# Mutating a minibinder against a NADAR domain-containing protein

The target is a NADAR domain-containing protein.

Target sequence: MAITNFSGDYKFLSNFFKCEIEYEGDVYPSVEHAFQAAKTFDRDERKRLLSDKNPLVAKRVGRKVKLRSDWEEVKYNIMYTLVLQKFKNDELRRLLLDTGTNKLIEENNWHDNYWGKCICTECNGDGKNNLGLILQKVRDEIVEPSG

Starting minibinder: SEEELKAAMDELELANSKILIPLLEKNGFEYHEIDEVLNQFDAEADKAKDLEEVNEAFKKVMALALRKIREKRAAQ

Structure prediction before any mutation:
Amino acid sequence: MAITNFSGDYKFLSNFFKCEIEYEGDVYPSVEHAFQAAKTFDRDERKRLLSDKNPLVAKRVGRKVKLRSDWEEVKYNIMYTLVLQKFKNDELRRLLLDTGTNKLIEENNWHDNYWGKCICTECNGDGKNNLGLILQKVRDEIVEPSG
Amino acid sequence: SEEELKAAMDELELANSKILIPLLEKNGFEYHEIDEVLNQFDAEADKAKDLEEVNEAFKKVMALALRKIREKRAAQ
């Protein structure tokens, strides 16, 4: 069984979901904001990411930041750390645990083969689904106390 | 001119933030639906080789957004 749509009842799985994320001394309004801020060491670019609480705007701004030279080497671990922090919140932890053993797959139509699986006709479901795998790994790591 | 193209793209990103995103949000679209429209803009803009083609990419995406709004209202 797979959850492939991070919307509706499952929108809490999306990096767009509103939650407070601390990253390097600042508090961001979503995983998406923090992830985009992590792409750059430029302080002014990080301030700009804090100025708009809309995660779609954060994603757009993050495409244009001065990319740190080691980004490809660190991006997975940064995403993992941010997602782990998100799901230490009691309510979100419970929601993630309620997905049981379902596969978590971030589907897209825009050729993202790293974080998700692209279901367009050209990609035909190709992708590493690293965000989905991180969510599953975090789900395994945040087990509620027995009882 | 690379500088002129960059400035035009910055203006269109502002239009995305101030016009396109709020328009779709006000019409009941969820973040993932709006992101799909923005990704279509990226696909069209990546094909563009000059200022006119970038502007045409934005016009295509606005038309797509308006069509999606019409279809959503018709389905209700």

All structures and binding outcomes described here are a model's predictions, not measurements.

## Tyr31Phe

Tyr31Phe, in the binder's second helix, scored below the starting design, which served as the template. Tyrosine had rested against the target's Phe16, Pro55 and Leu56, and phenylalanine kept the same nonpolar partners. The side chains differ only by a hydroxyl, so that group may contribute something, although the contacts did not reveal what.

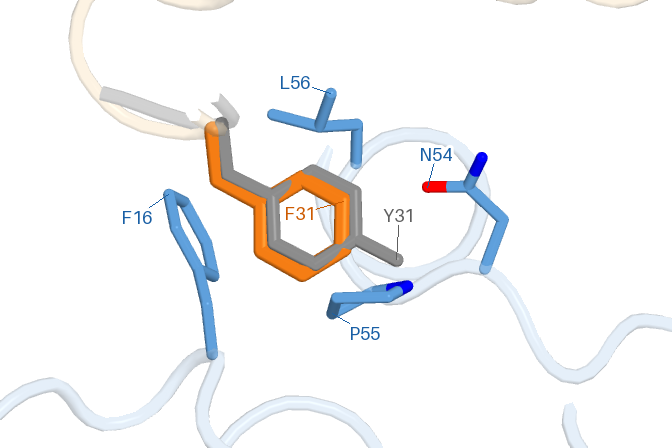
Tyr31Phe near the target's Phe16, Asn54, Pro55 and Leu56, with the old side chain in gray, the new one in orange and target residues in blue. Each close-up shows one of several predicted models, with close polar atoms joined by dashes; the discussion ignores those that don't recur across predictions.

## Asp35Gln

One turn along the same helix, Asp35Gln scored about level with the template and was not kept. Aspartate had touched the target's Phe16, Leu56 and Lys59, forming a salt bridge with the lysine. The longer, neutral glutamine traded these for the target's Trp110, which the binder's Asn39 no longer reached. The binder's Ser17 also settled against the target's Val57, so gains and losses may have balanced.

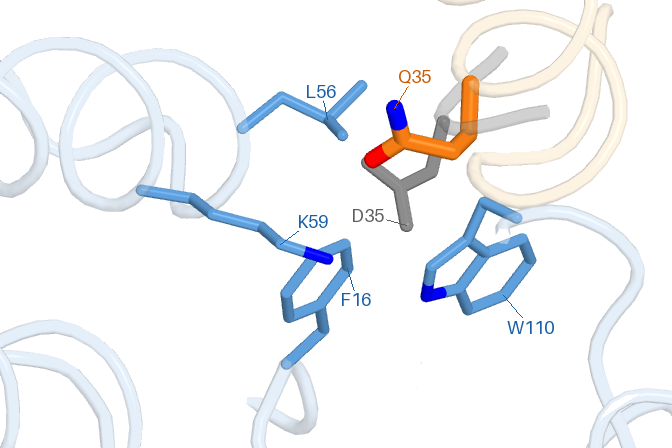
Asp35Gln with the target's Phe16, Leu56, Lys59 and Trp110.

## Asp35Trp

Asp35Trp left the design about as likely to bind, by the model, and the template stayed. The large ring gave up the salt bridge and spread across the target's Leu56, Lys59, Arg60, Arg63 and Trp110. The pose shifted: the binder's Glu11 paired with the target's Arg48, while its Glu13 parted from the target's Arg60. A broader footprint brought no net benefit, perhaps because it came at the expense of existing contacts.

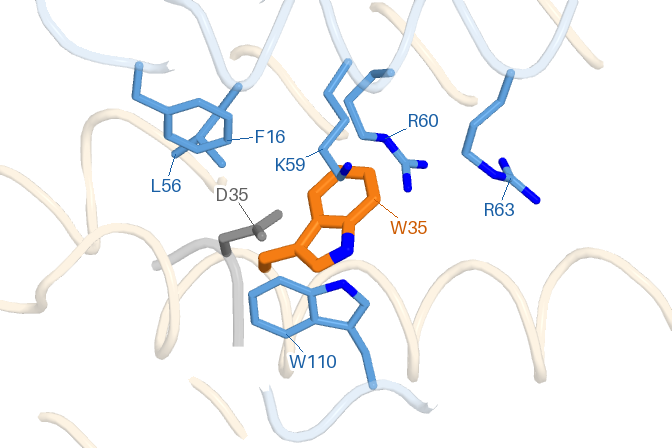
Asp35Trp among the target's Phe16, Leu56, Lys59, Arg60, Arg63 and Trp110.

## Glu30Ala

Glu30Ala, in the loop between the binder's first and second helices, scored below the template. Glutamate had only grazed the target's Ser7 and Gly8, and alanine made no lasting contact. The binder's Asp35 also left the target's Phe16, though some packing appeared at the target's Leu56 and Val57. With so little direct contact to lose, the cost may have come from a change in the loop itself.

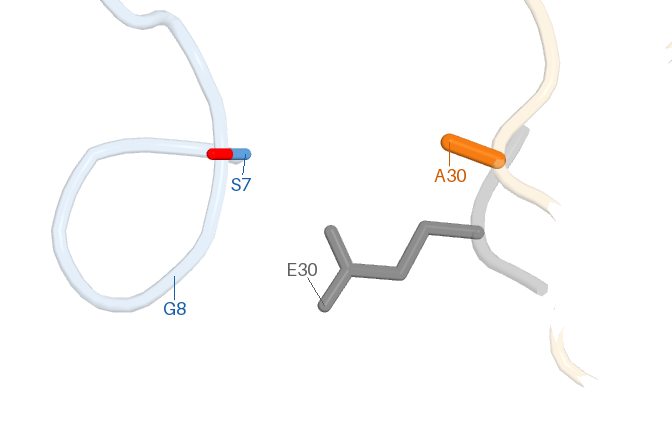
Glu30Ala beside the target's Ser7 and Gly8.

## Ser17Asn

The model saw no real difference with Ser17Asn, in the first helix, so serine was retained. The small serine had brushed the target's Val57, and the larger asparagine lay against it more fully, while the binder's Asp35 lost touch with the target's Phe16. A polar amide has little to offer a valine, which may be why the closer fit did not help.

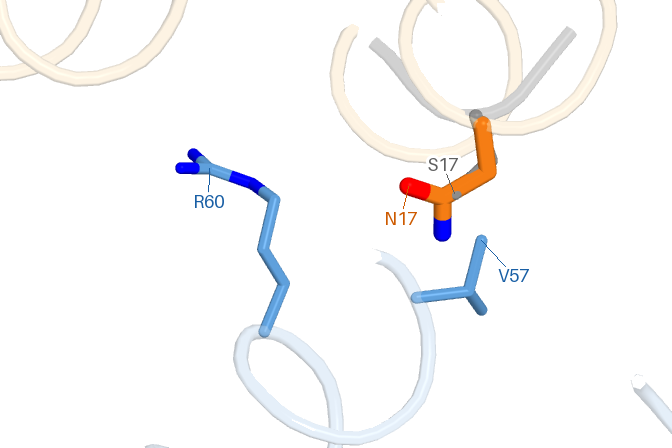
Ser17Asn near the target's Val57 and Arg60.

## Asp42Trp

With Asp42Trp, in the second helix, the design became less likely to bind, by the model. Aspartate had formed salt bridges with the target's Arg60 and Arg63, whereas tryptophan only leaned on Arg60. Aromatic rings can stack well with arginine, but this one apparently did not make up for losing both the charge pairing and the contact with Arg63.

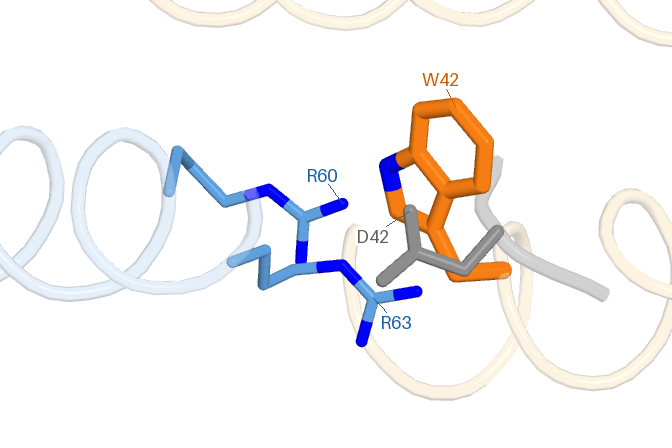
Asp42Trp facing the target's Arg60 and Arg63.

## Leu38Gly

Leu38Gly, in the middle of the second helix, scored below the template. Leucine had lain against the target's Arg60, which glycine scarcely reached. The binder's Glu13 added packing with that arginine, and its Asn39 gained a hydrogen bond to the target's Lys59, but these were not enough. Glycine removes nonpolar surface and tends to destabilize helices, and either effect could account for the drop.

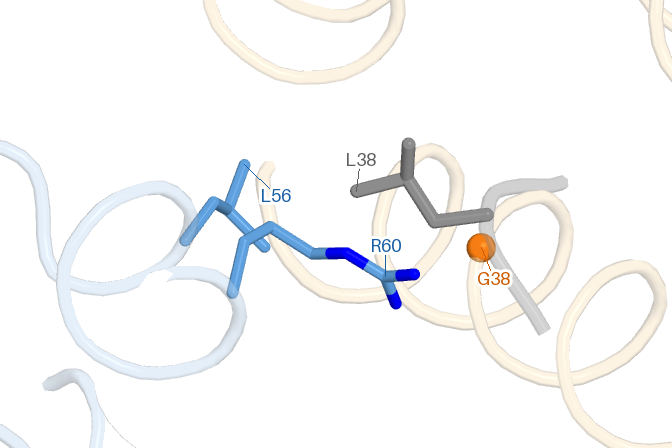
Leu38Gly with the target's Leu56 and Arg60.

## Glu30Met

Glu30Met scored far below the template. Like alanine, methionine lost the loop's faint contact with the target's Ser7 and Gly8 and found no substitute, and the binder's Asp35 again left the target's Phe16. This time the salt bridge from the binder's Asp10 to the target's Lys64 also disappeared. That distant loss suggests a wider disturbance of the fit, which may explain the steeper fall.

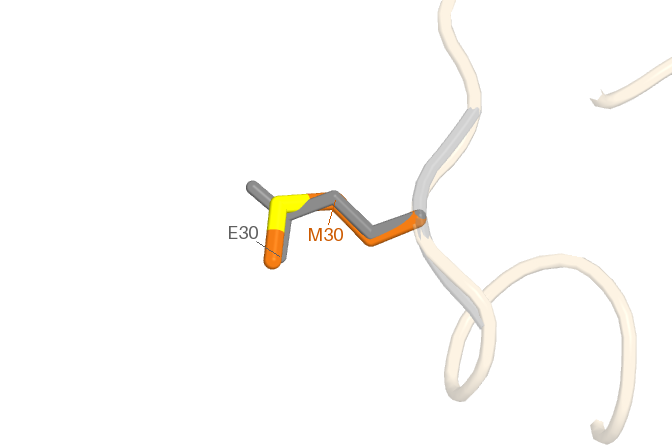
Glu30Met, with the old binder laid onto the new pose and no target residue close enough to be drawn.

## Glu30Phe

By the model, Glu30Phe was less likely to bind than the template. The ring found no stable partner in place of the target's Ser7 and Gly8. Elsewhere, the binder's Lys18 paired with the target's Asp52, but its Asp35 and Asn39 lost the target's Phe16 and Trp110, respectively. Small, flexible and aromatic nonpolar residues had now all fared worse here, suggesting that this loop position benefits from glutamate's charge or polarity.

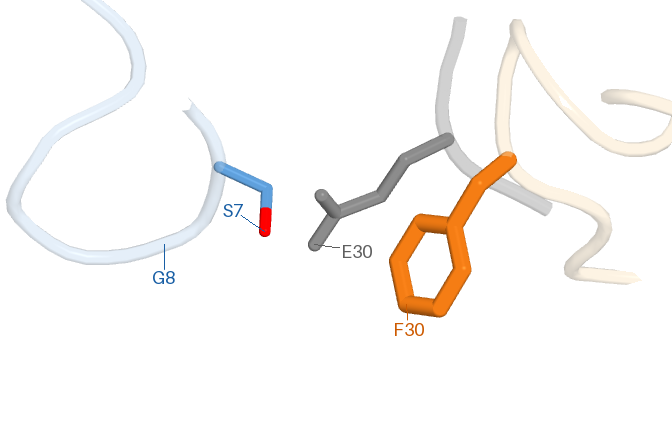
Glu30Phe near the target's Ser7 and Gly8.

## Asn39Leu

Asn39Leu, in the second helix, scored above the template and replaced it. Both side chains met the target's Trp110, but leucine offers that ring a nonpolar surface and is also a better helix former. The first helix's contacts changed too: the binder's Glu11 paired with the target's Arg48, and its Glu13 switched from the target's Arg60 to Lys64. The gain could have come from the local packing, this rearrangement or both.

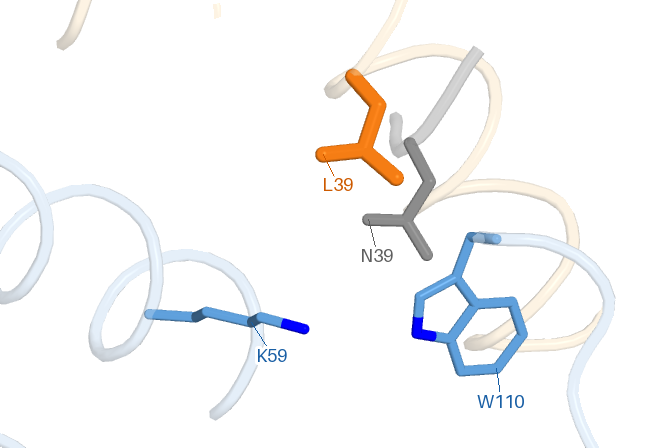
Asn39Leu beside the target's Lys59 and Trp110.

## Asp42Leu

Added to the Leu39 template, Asp42Leu made the design more likely to bind, by the model, and was carried forward. Leucine surrendered aspartate's salt bridges with the target's Arg60 and Arg63 but stayed against Arg63. The target's Arg60 lost a hydrogen bond with the binder's Ser17 and gained a salt bridge and a backbone hydrogen bond with the binder's Asp35.

Arginine has a hydrocarbon stem as well as a charged tip, so leucine plausibly suited one arginine while the other found a new acidic partner. The bulkier tryptophan had achieved neither, though it was tested on an earlier template.

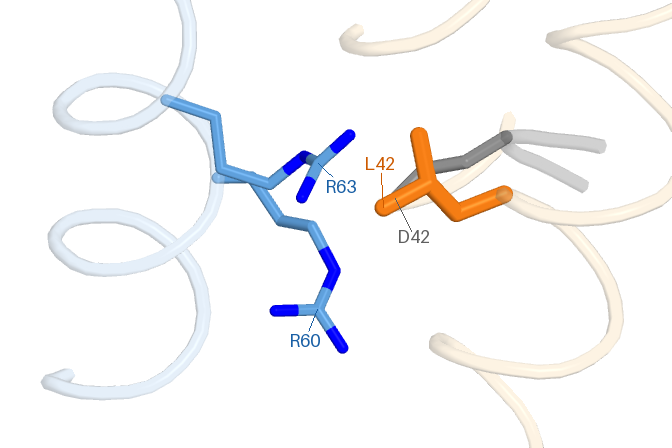
Asp42Leu with the target's Arg60 and Arg63.

## Val61Lys

Val61Lys, in the binder's third helix, scored below the template, which now held Leu39 and Leu42. Valine had made no regular contact with the target, but lysine brought a positive charge near the target's Arg60. That arginine lost its salt bridge and hydrogen bond with the binder's Asp35 and paired with the binder's Glu13 instead. Repulsion probably unsettled the arrangement that had accompanied Leu42.

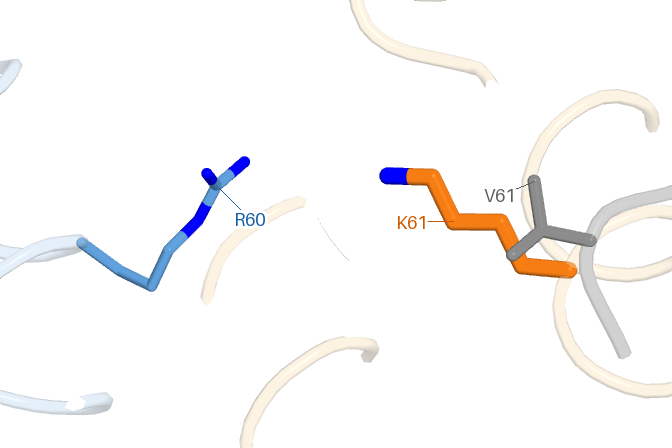
The binder's Val61Lys mutation near the target's Arg60.

## Leu39Asn

Reverting position 39 with Leu39Asn scored about the same as the template, and leucine stayed. Asparagine kept the contact with the target's Trp110 and added a hydrogen bond to the target's Arg60. Leucine's earlier advantage thus seemed to depend on context: with Leu42 present, this polar contact may have been as useful as nonpolar packing.

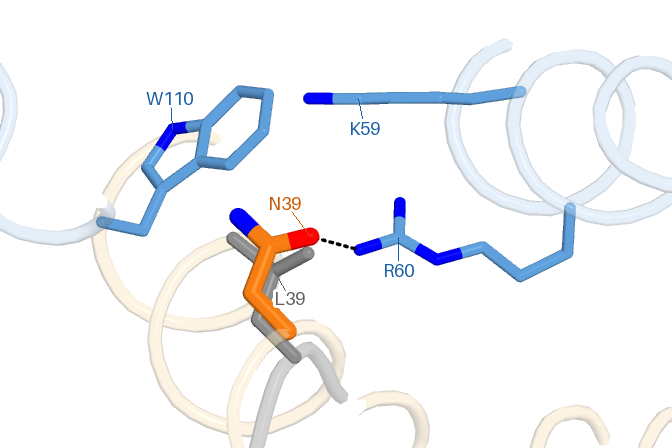
Leu39Asn among the target's Lys59, Arg60 and Trp110.

## Tyr31Asp

Tyr31Asp left the design far less likely to bind, by the model. Tyrosine had covered the target's Phe16, Pro55 and Leu56, but with aspartate the binder could not be placed reliably, so no new contacts can be described. A short, charged side chain is a poor match for a nonpolar patch. Since phenylalanine had cost less, the ring probably supplies most of tyrosine's value.

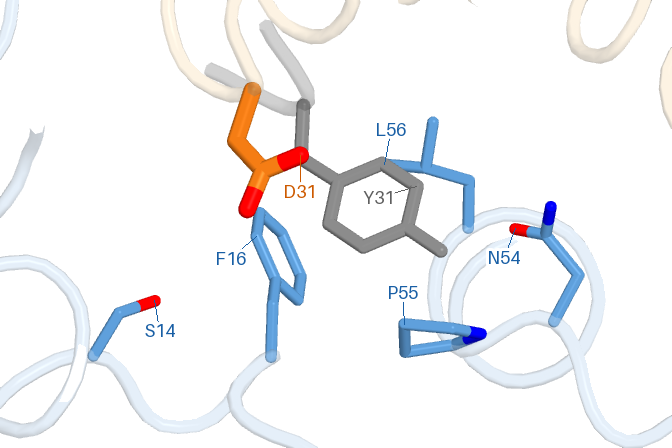
Tyr31Asp, with the variant laid onto the earlier design's pose, near the target's Ser14, Phe16, Asn54, Pro55 and Leu56.

## Leu14Arg

In the first helix, Leu14Arg scored far below the template. Leucine had sat against the target's Val61, whereas arginine held no consistent contact. The binder's Glu11 also lost its salt bridge to the target's Arg48, and its Asp10 stopped packing with the target's Lys64. Replacing a hydrophobic contact with a positive charge, on an already basic surface, probably loosened this end of the helix.

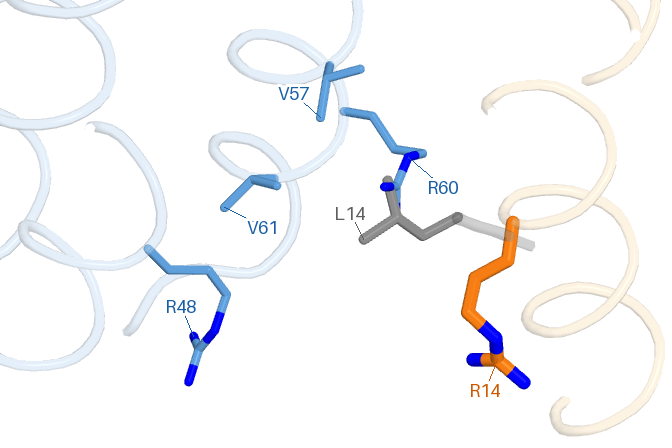
Leu14Arg near the target's Arg48, Val57, Arg60 and Val61.

## Pro22Lys

Also in the first helix, Pro22Lys scored above the template and became the new one. Neither proline nor lysine engaged the target, and the only contact gained was a salt bridge between the binder's Glu13 and the target's Arg63. The effect was therefore probably indirect. Proline lacks the backbone NH that helical hydrogen bonding needs, so replacing it may have let the helix present its other side chains better.

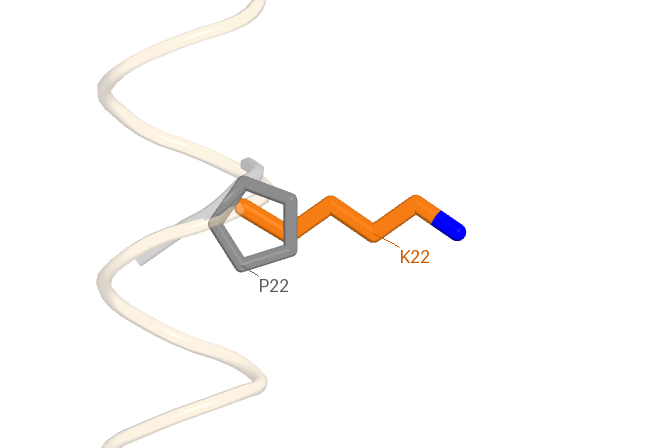
Pro22Lys, with no target residue close enough to be drawn.

## Leu42Asp

On the Lys22 template, the reversion Leu42Asp was less likely to bind, by the model. Leucine had lain along the target's Arg60 and Arg63, and aspartate restored salt bridges with both. However, the binder's Glu13 lost its pairing with the target's Arg63, and its Asp35 lost the target's Arg60 and Phe16. Aspartate seemed to compete with the binder's other acids for the same arginines, which supported keeping leucine.

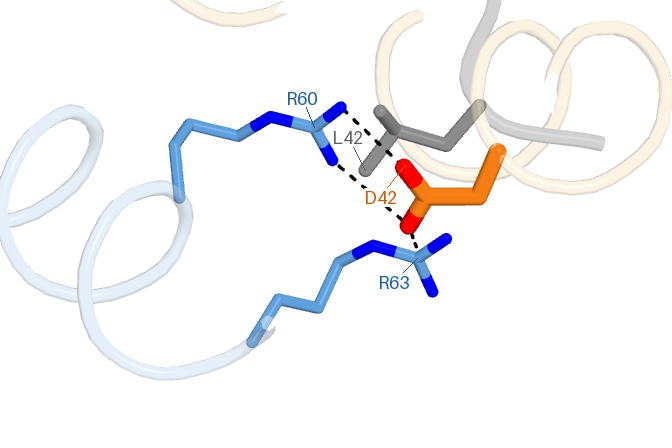
Leu42Asp facing the target's Arg60 and Arg63.

## Leu39Asn with Lys22 present

Tested on the Lys22 template, Leu39Asn again scored on a par with leucine and was not adopted. Asparagine preserved the contact with the target's Trp110 and hydrogen-bonded to the target's Arg60. The binder's Glu36 reached the target's Asn109, while its Leu38 slipped off the target's Leu56. These small exchanges apparently cancelled out.

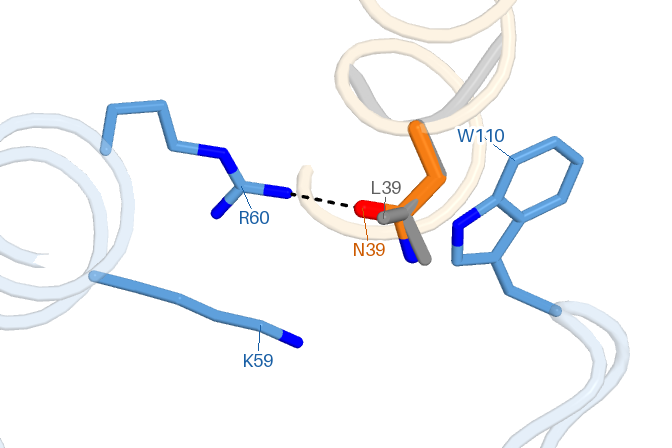
Leu39Asn with the target's Lys59, Arg60 and Trp110.

## The resulting design

The best design was Pro22Lys+Asn39Leu+Asp42Leu. It scored far above the starting minibinder, and its interface was predicted with confidence.

Final sequence: SEEELKAAMDELELANSKILIKLLEKNGFEYHEIDEVLLQFLAEADKAKDLEEVNEAFKKVMALALRKIREKRAAQ

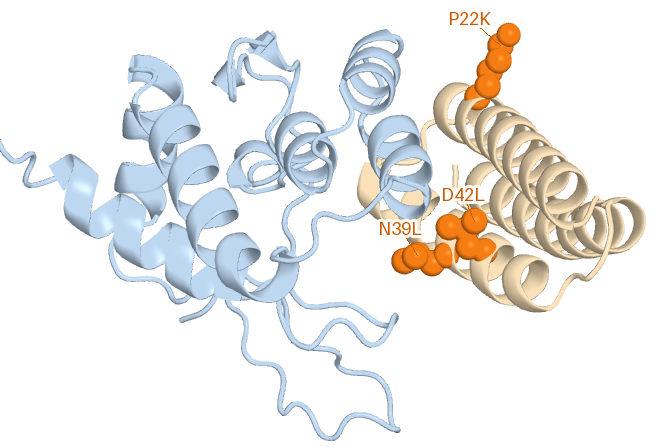
The whole final complex, with the target in pale blue, the binder in pale orange and side chains that differ from the start as orange spheres.

## What this target wants from a binder

The predictions favor hydrophobic cover over the target's Phe16, Pro55, Leu56, Val57 and Val61. The clearest anchors were the binder's Tyr31, which did best with both ring and hydroxyl, and its Leu14. The binder's Leu38 also mattered, while its Ile21 and Ile34 joined this surface but were not tested.

Around the target's Arg48, Lys59, Arg60, Arg63 and Lys64, the predictions favor a mix of acidic and aliphatic side chains. The binder's Asp10, Glu11, Glu13, Asp35 and Asp46 supplied the charge pairing, while position 42 did better with leucine lying along the arginines than with another acid. Some binder positions were permissive: 35 accepted glutamine or tryptophan, 17 accepted asparagine, and 39, beside the target's Trp110, took leucine or asparagine once Leu42 was present.

The model argues against a charged residue replacing either anchor, a new positive charge near the target's Arg60, glycine at binder position 38 and tryptophan at 42. Even binder positions with little or no target contact counted: the predictions favor keeping glutamate over nonpolar residues at loop position 30, and lysine over proline at helical position 22.